Antibody Fv design against a Mesorhizobium DUF6894 protein

The target is a DUF6894 domain-containing protein from an unclassified Mesorhizobium.

Target sequence: MNRYFFDVYNSDGQVLDDDGQFFESRDRARAEALRILHDIARDEMPDRDLVKLTVKVRSDGGAQMFEASLILTSGWSA

Starting Fv, numbered sequentially along each chain: VH: QVQLVQSGAEVKKPGSSVKVSCKASGYTNEISAFHWVRQAPGQGLEWMGWIKALFGSEQYNEKFKGRVTITADKSTSTAYMELSSLRSEDTAVYYCARNERGKAYWGQGTTVTVSS VL: DIQMTQSPSSLSASVGDRVTITCKASQNINNNLAWYQQKPGKAPKSLISSASTLASGVPSRFSGSGSGTDFTLTISSLQPEDFATYFCQQRGSLPPTFGQGTKVEIK

This is the structural model for those sequences.
Amino acid sequence: MNRYFFDVYNSDGQVLDDDGQFFESRDRARAEALRILHDIARDEMPDRDLVKLTVKVRSDGGAQMFEASLILTSGWSA
Amino acid sequence: QVQLVQSGAEVKKPGSSVKVSCKASGYTNEISAFHWVRQAPGQGLEWMGWIKALFGSEQYNEKFKGRVTITADKSTSTAYMELSSLRSEDTAVYYCARNERGKAYWGQGTTVTVSS
Amino acid sequence: DIQMTQSPSSLSASVGDRVTITCKASQNINNNLAWYQQKPGKAPKSLISSASTLASGVPSRFSGSGSGTDFTLTISSLQPEDFATYFCQQRGSLPPTFGQGTKVEIK
């Protein structure tokens, strides 16, 4: 098991993961990052025309190994 | 500053369950986990598990498999640890802790006594 | 589980002494080692994270060193308030595990 850190970035700022999570492989950590991204996006209330959410995965050594973003844009049609 | 306030002491019978609360206040990092750690009388510390409420993620110490459930309420910044099928060896002080900006903050501890 | 073995289990020292406590992991944990101080009847208090990073508000007489399997906590000049039990914790493998503790008694 290795430890991976999941930092979250949104329009308002960033939150760094000090705890990490344990996974058997980087592929499993990638899958978790995508699940986190999906779950946070589902729970966010869309009250803006543009929402960007990013999850960055850092290895135990500090290097970023994966990044994923979801972008929501919305607007009324003329 | 982060503060962690835990629920009061409990006396329980073997076979019952206990649920301890831990409320965070002050500055809090949204993704910081609530960790649960216990300490039996005269003994060392034992990590039980954690929950990251924002991520909907938790991990547990296999030693407590099936007996511990950690939950959280984001709206009140409170975590809960429920330990079921209590045994006399579960008598301990139970602590919650959070790691924020490189510093661990600990609750005051909750004494759980399991006696027949 | 990774076993953490502290040495010594207890020691007595005078104010002003240099105190060294060691912690050995049964497997490589890189620098994923924390040190805590616990006084009787109190919750643990963070001293050091990542083997050598001093937590905010902790006096500079505390320092940590080591990597891999062998780690050291040093108190350069023991003070009366340093009477406590000290624990190491590895955070590199699930479950995180603690050493058995080192009780420091002041003469």
């Amino acid at each position: 098991m290795n430890r991976y850190f999941f930092d979250v970035y949104n329009s308002d700022g960033q939150v760094l993961d000090d705890d990490g999570q344990f996974f058997e492989s980087r592929d499993r950590a990638r899958a978790e990052a995508l699940r986190i991204l999906h779950d946070i996006a589902r729970d966010e209330m869309p009250d803006r025309d543009l929402v960007k959410l990013t999850v960055k995965v850092r290895s135990d050594g500090g290097a970023q190994m994966f990044e994923a973003s979801l972008i929501l844009t919305s607007g009324w049609s003329a | 500053q982060v503060q962690l306030v835990q629920s009061g002491a409990e006396v329980k019978k073997p076979g019952s369950s206990v649920k301890v609360s831990c409320k965070a206040s002050g500055y809090t990092n949204e993704i910081s986990a609530f960790h649960w750690v216990r300490q039996a009388p005269g003994q060392g510390l034992e990590w039980m598990g954690w929950i990251k409420a924002l991520f909907g993620s938790e991990q547990y110490n296999e030693k407590f498999k099936g007996r511990v459930t950690i939950t959280a309420d984001k709206s009140t910044s409170t975590a809960y640890m429920e330990l079921s099928s209590l045994r006399s060896e579960d008598t301990a002080v139970y602590y919650c802790a959070r790691n924020e900006r490189g510093k661990a903050y600990w609750g005051q501890g909750t004494t759980v006594t399991v006696s027949s | 589980d990774i076993q953490m073995t502290q040495s010594p289990s207890s020691l007595s020292a005078s104010v002003g002494d240099r105190v060294t406590i060691t912690c050995k992991a049964s497997q490589n944990i890189n620098n994923n080692l924390a040190w805590y101080q616990q006084k009787p009847g109190k919750a643990p208090k963070s001293l050091i994270s990542s083997a050598s990073t001093l937590a905010s508000g902790v006096p500079s007489r505390f320092s940590g060193s080591g990597s891999g399997t062998d780690f050291t906590l040093t108190i350069s000049s023991l003070q009366p308030e340093d009477f406590a039990t000290y624990f190491c914790q590895q955070r590199g493998s699930l479950p995180p595990t603690f050493g058995q503790g080192t009780k420091v008694e002041i003469k």

All structures and outcomes here are computed predictions, and none has been checked by experiment.

Were the binder to take on N to M at heavy position 29, A to R at 33 and H to Y at 35, the predicted result would be a large loss of binding. The original CDR-H1 residues hydrogen-bond to target D19 and the backbone of target L16. The variant cannot be placed reliably, so crowding around D19 is only a guess. The starting design remains the incumbent.

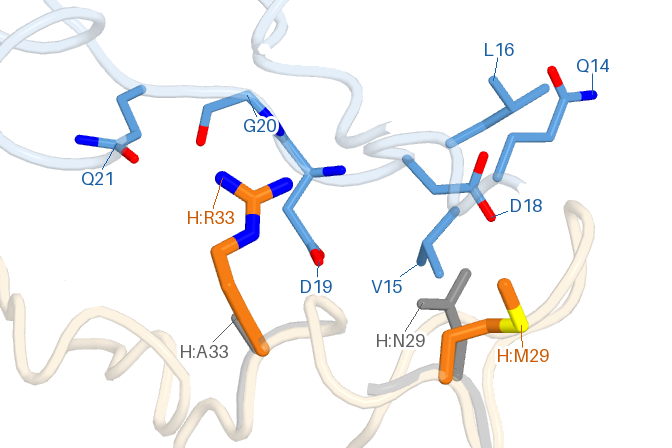
Heavy A33R and N29M are laid onto the earlier pose near target L16 and D19, with old side chains gray, new ones orange and target residues blue. Only one of the repeated predictions is pictured each time, with dashes for its possible hydrogen bonds; the discussion ignores those that don't recur across predictions.

The variant with E to N at heavy position 30, N to Y at heavy 99 and S to D at light 93 shows essentially unchanged predicted binding. Heavy Y99 gives up a hydrogen bond to target D19, while light D93 gains one to the backbone of target M1. These may offset each other, and none of the replacements is kept.

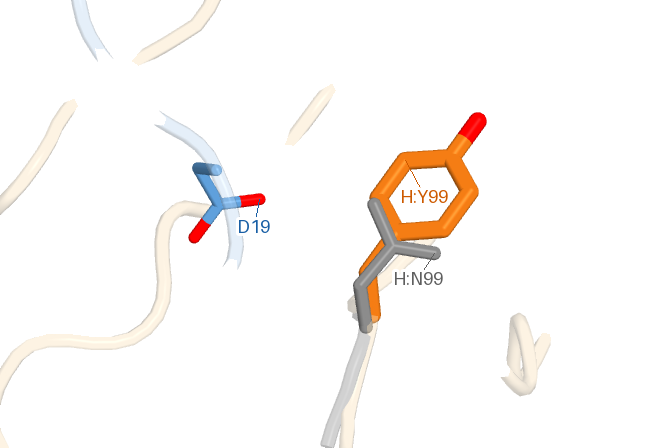
Heavy N99Y is shown with target D19.

A binder with E to I at heavy position 30, A to T at heavy 33 and R to G at light 91 is a weaker predicted hit than the incumbent. Heavy T33 bonds to target D19 through its side chain instead of its backbone, and heavy I30 finds no lasting partner. Light G91 keeps the backbone bond to target R3. No single cause stands out.

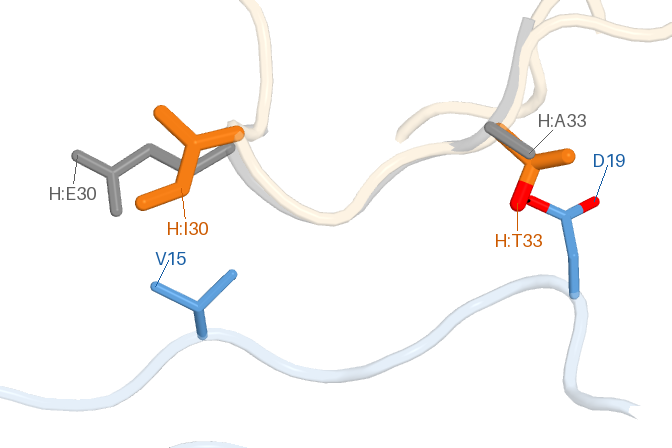
Heavy A33T and E30I are shown with target V15 and D19.

Combining A to T at heavy position 33, L to R at heavy 54 and N to R at light 32 destabilizes the modelled complex. Heavy R54 adds salt bridges to target D39 and D43, and light R32 forms one with target D60. However, light R32 also puts positive charge beside target R3, where asparagine made a hydrogen bond, which may cancel some of the gain.

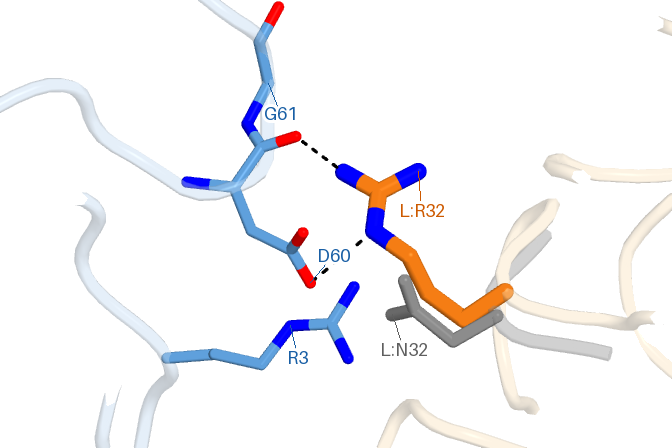
Light N32R is shown with target R3, D60 and G61.

With L to N at light position 94, the binder is predicted to underperform the incumbent. Both side chains rest against target F22. Further away, heavy S57 loses its bond to target E32 and heavy K74 its salt bridge to target D43, but the local contacts do not explain why.

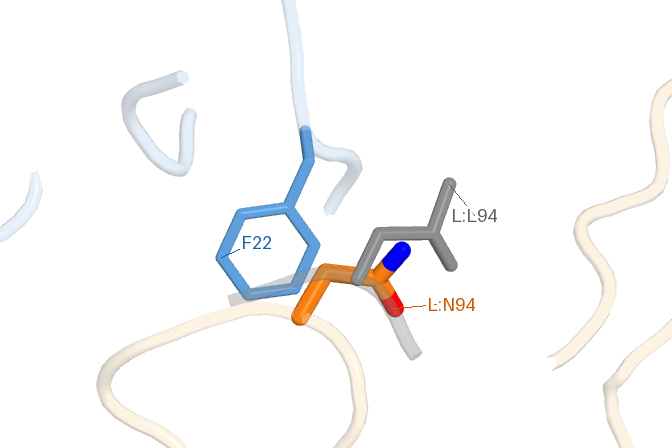
Light L94N is shown with target F22.

With E to M at heavy position 58, K to Y at 103 and A to D at 104, predicted binding resembles the incumbent's. None of these positions holds a stable contact before or after, which probably explains the tolerance. The replacements are not kept.

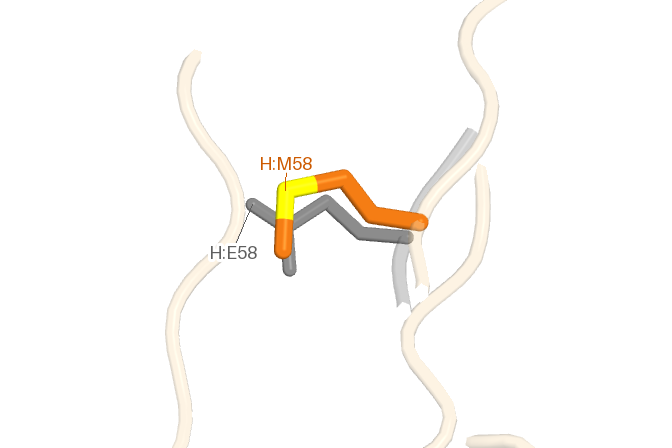
Heavy E58M is shown, with no target residue near enough to draw.

Were the binder to adopt K to T at heavy position 52, L to F at 54 and F to P at 55, the expected result would be a large loss of binding. Heavy T52 loses the salt bridge to target D17 and the bond to the target G20 backbone. Heavy P55 no longer reaches target F6, V8 or I40, and drops the backbone bond to target R35. Heavy F54 lies against target D39, I40 and D43, but apparently cannot offset these CDR-H2 losses.

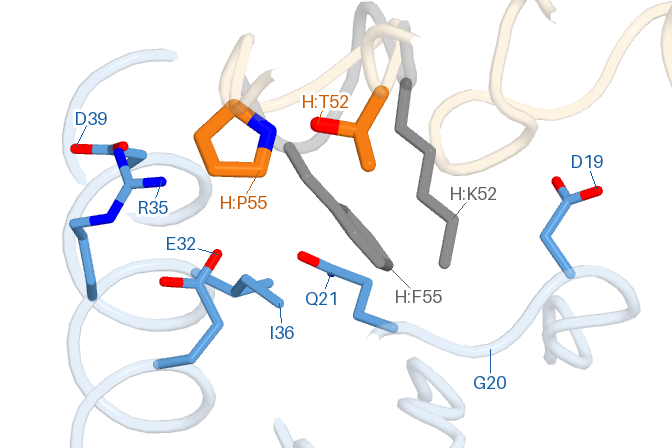
Heavy F55P and K52T are shown with target G20, Q21, R35 and I36.

The variant with I to P at heavy position 31 shows poorer predicted binding. Isoleucine covers target V15, L16 and D17, whereas proline reaches only V15. Heavy S57 also loses its bonds to target E32 and R35, so the rigid ring may be shifting how the binder sits.

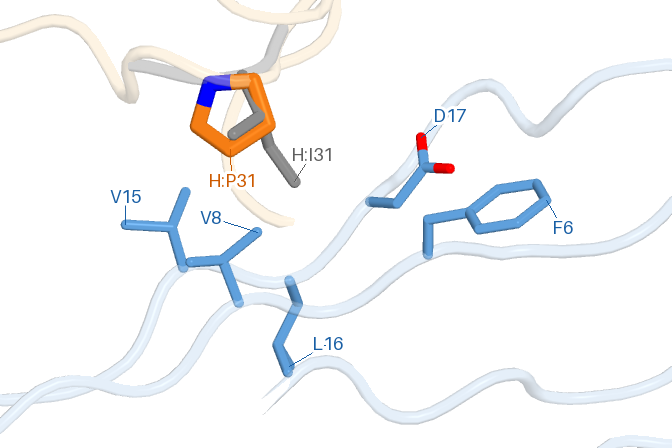
Heavy I31P is shown with target V15, L16 and D17.

A binder with I to A at heavy position 31 is a comparable predicted hit, and the incumbent stays. Alanine also retreats to target V15 alone, but disturbs nothing else. This suggests that proline's problem is backbone geometry rather than lost packing.

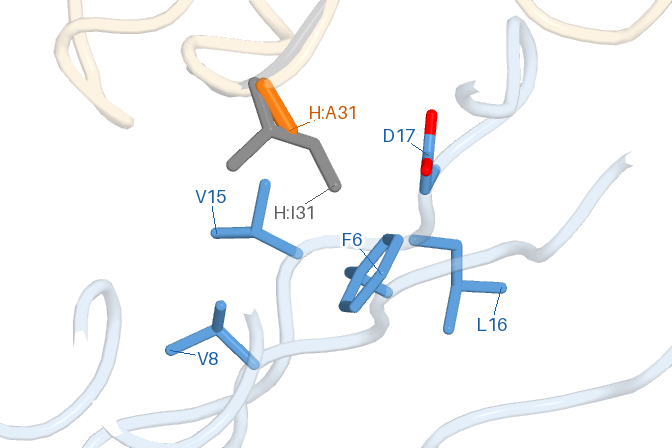
Heavy I31A is shown with target V15, L16 and D17.

Combining Q to Y at heavy position 59, N to V at heavy 99 and G to D at light 92 greatly destabilizes the modelled complex. Heavy Q59 had bonded to the backbone of target F22 and heavy N99 to target D19, while light G92 grazed F22. The variant has no dependable pose, so the cause remains open.

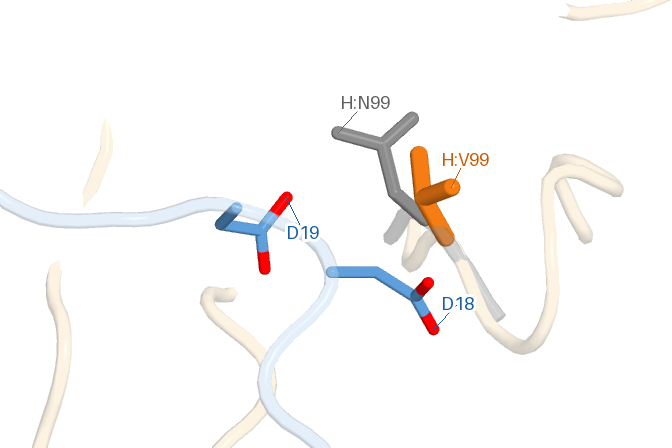
Heavy N99V is shown with target D18 and D19.

With N to K at light position 32, the binder is predicted to underperform the incumbent. Lysine trades hydrogen bonds to target R3 and D60 for a salt bridge with D60 alone. Together with the arginine variant, this suggests that a neutral polar group better suits a site between opposite charges.

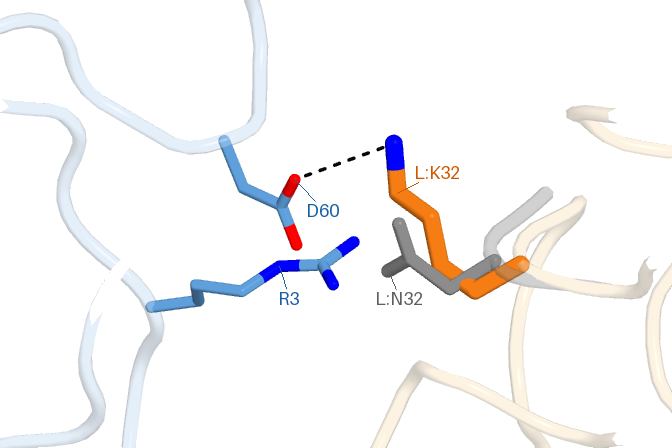
Light N32K is shown with target R3 and D60.

With E to R at heavy position 30, I to A at heavy 31 and L to N at light 94, predicted binding surpasses the incumbent's. Heavy E30 only grazed target V15, whereas arginine forms a salt bridge with target E44. Heavy A31 makes faint contacts, and light N94 stays against target F22. Since those two were respectively neutral and harmful alone, the charge reversal is the likeliest contributor, though it is never tested separately. All three enter the new incumbent.

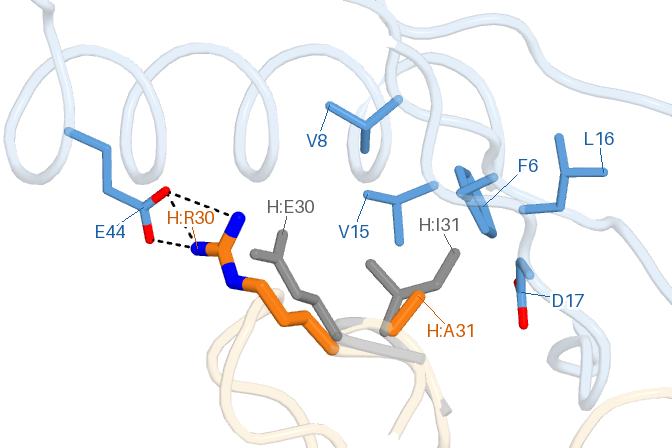
Heavy I31A and E30R are shown with target V15, D17 and E44.

Were the binder to take on R to G at heavy position 30, F to Y at heavy 55 and N to S at light 32, the predicted result would be a large loss of binding. The salt bridge to target E44 disappears. Heavy Y55 keeps target R35 and I36 but leaves F6, V8 and D17, perhaps because its hydroxyl fits poorly on this largely nonpolar patch. Light S32 preserves the bond to target R3.

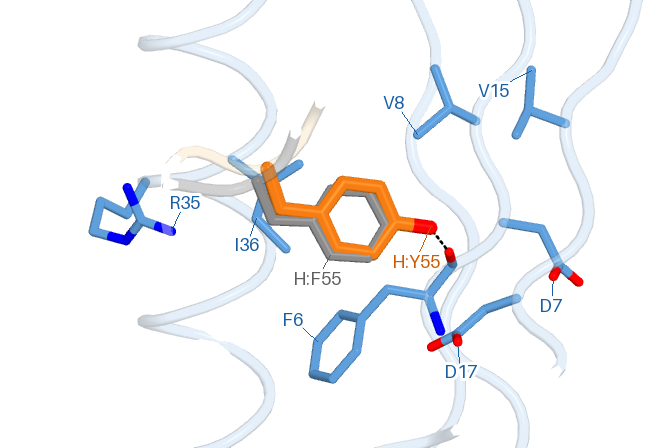
Heavy F55Y is shown with target F6, V8, R35 and I36.

The variant with K to R at heavy position 52 shows better predicted binding and becomes the incumbent. Arginine retains the salt bridge to target D17 and the bond to the target G20 backbone, and adds a hydrogen bond to target Q21. Its broad guanidinium group probably serves these partners together better than lysine can. The gain comes even though heavy H35 and N99 lose their bonds to target D19.

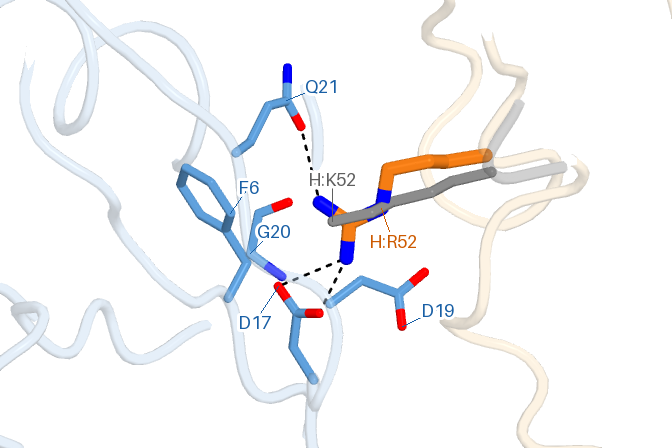
Heavy K52R is shown with target D17, G20 and Q21.

A binder with A to K at heavy position 33, S to H at heavy 57 and G to R at light 92 is a far weaker predicted hit. It docks differently, with heavy K33 pairing with target E44 in place of the backbone bond to target D19. Heavy H57 moves to target V15, and light R92 brushes target D47 and D49. The larger side chains may not fit the original arrangement.

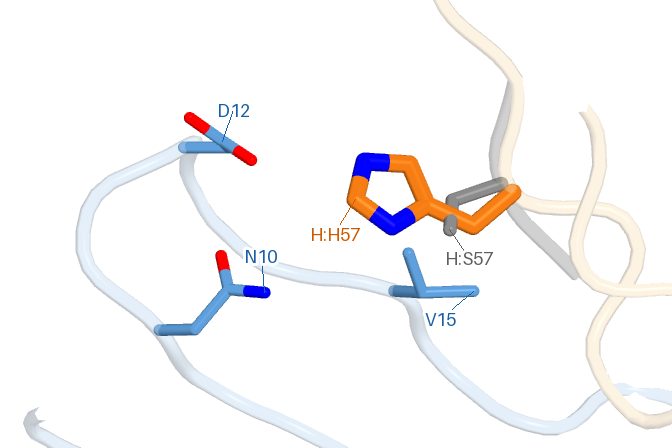
Heavy S57H is shown with target N10, D12 and V15, with the old binder laid onto the new pose.

Combining L to F at heavy position 54, R to K at heavy 101 and P to S at light 95 stabilizes the modelled complex, and all three join the incumbent. Heavy F54 extends leucine's contact with target I40 to V8 and V15, while heavy K101 only skims target D18 and light S95 has no stable partner. Light N94 also gains a bond to the target F22 backbone. The wider hydrophobic contact is a plausible contributor, although it is not isolated, and F54 did not rescue the earlier variant with heavy T52 and P55.

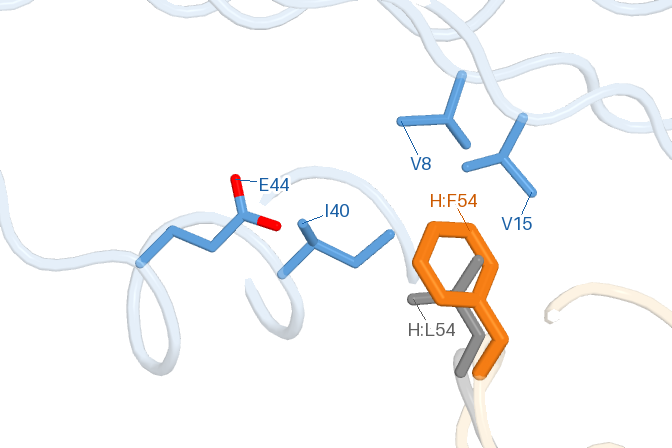
Heavy L54F is shown with target V8, V15 and I40.

With A to E at heavy position 31, the binder is predicted to underperform the incumbent. Glutamate packs against target V15 but brings negative charge near target D18, and heavy N29 loses its bond to the target L16 backbone. Repulsion from this acidic loop is a likely cause, and alanine stays.

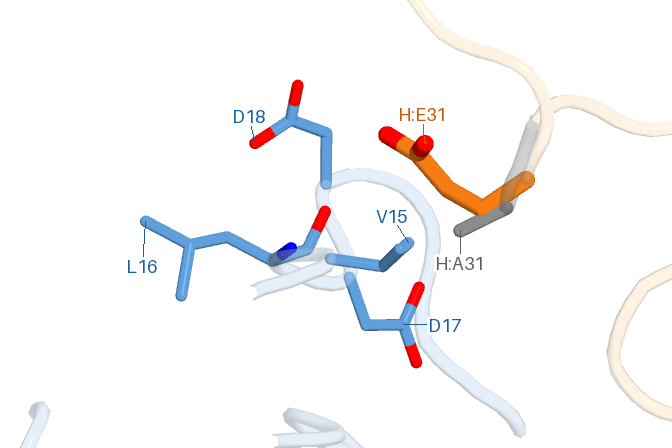
Heavy A31E is shown with target V15 and D18.

The best design overall carries heavy R30, A31, R52, F54 and K101 with light N94 and S95. Its modelled interface is confident, and it is predicted to bind far better than the starting Fv.

Final sequence: VH: QVQLVQSGAEVKKPGSSVKVSCKASGYTNRASAFHWVRQAPGQGLEWMGWIRAFFGSEQYNEKFKGRVTITADKSTSTAYMELSSLRSEDTAVYYCARNEKGKAYWGQGTTVTVSS VL: DIQMTQSPSSLSASVGDRVTITCKASQNINNNLAWYQQKPGKAPKSLISSASTLASGVPSRFSGSGSGTDFTLTISSLQPEDFATYFCQQRGSNSPTFGQGTKVEIK

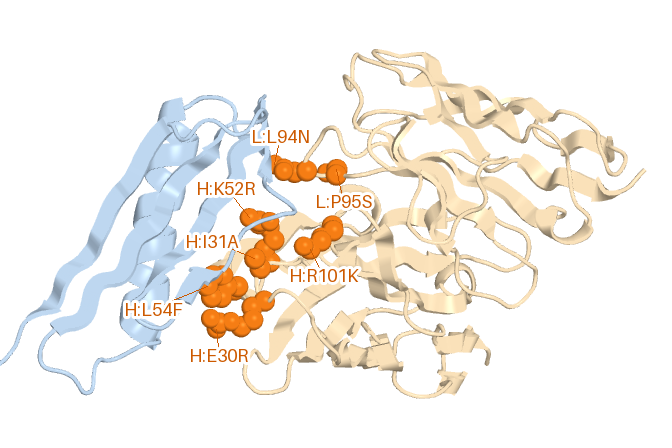
The final complex is shown with the target pale blue, the binder pale orange and side chains that differ from the start as orange spheres.

The predictions favor an interface centered on CDR-H2, with arginine at heavy 52 for target D17, G20 and Q21, and phenylalanines at heavy 54 and 55 for target F6, V8, V15, I36 and I40. In CDR-H1, they favor keeping N29 for the target L16 backbone and a small A33 for target D19. Arginine appears to suit heavy 30, though in the final model it packs against target V15 without the E44 salt bridge. Heavy K74 pairs with target D43, neutral light N32 and the light R91 backbone hold target R3, and light N94 meets target F22, although that replacement is unfavorable alone.

The predictions argue against proline or glutamate at heavy 31 and a long positive side chain at light 32. Larger residues at heavy 33 and replacements of heavy F55 also fare poorly, though they are tried only in combinations.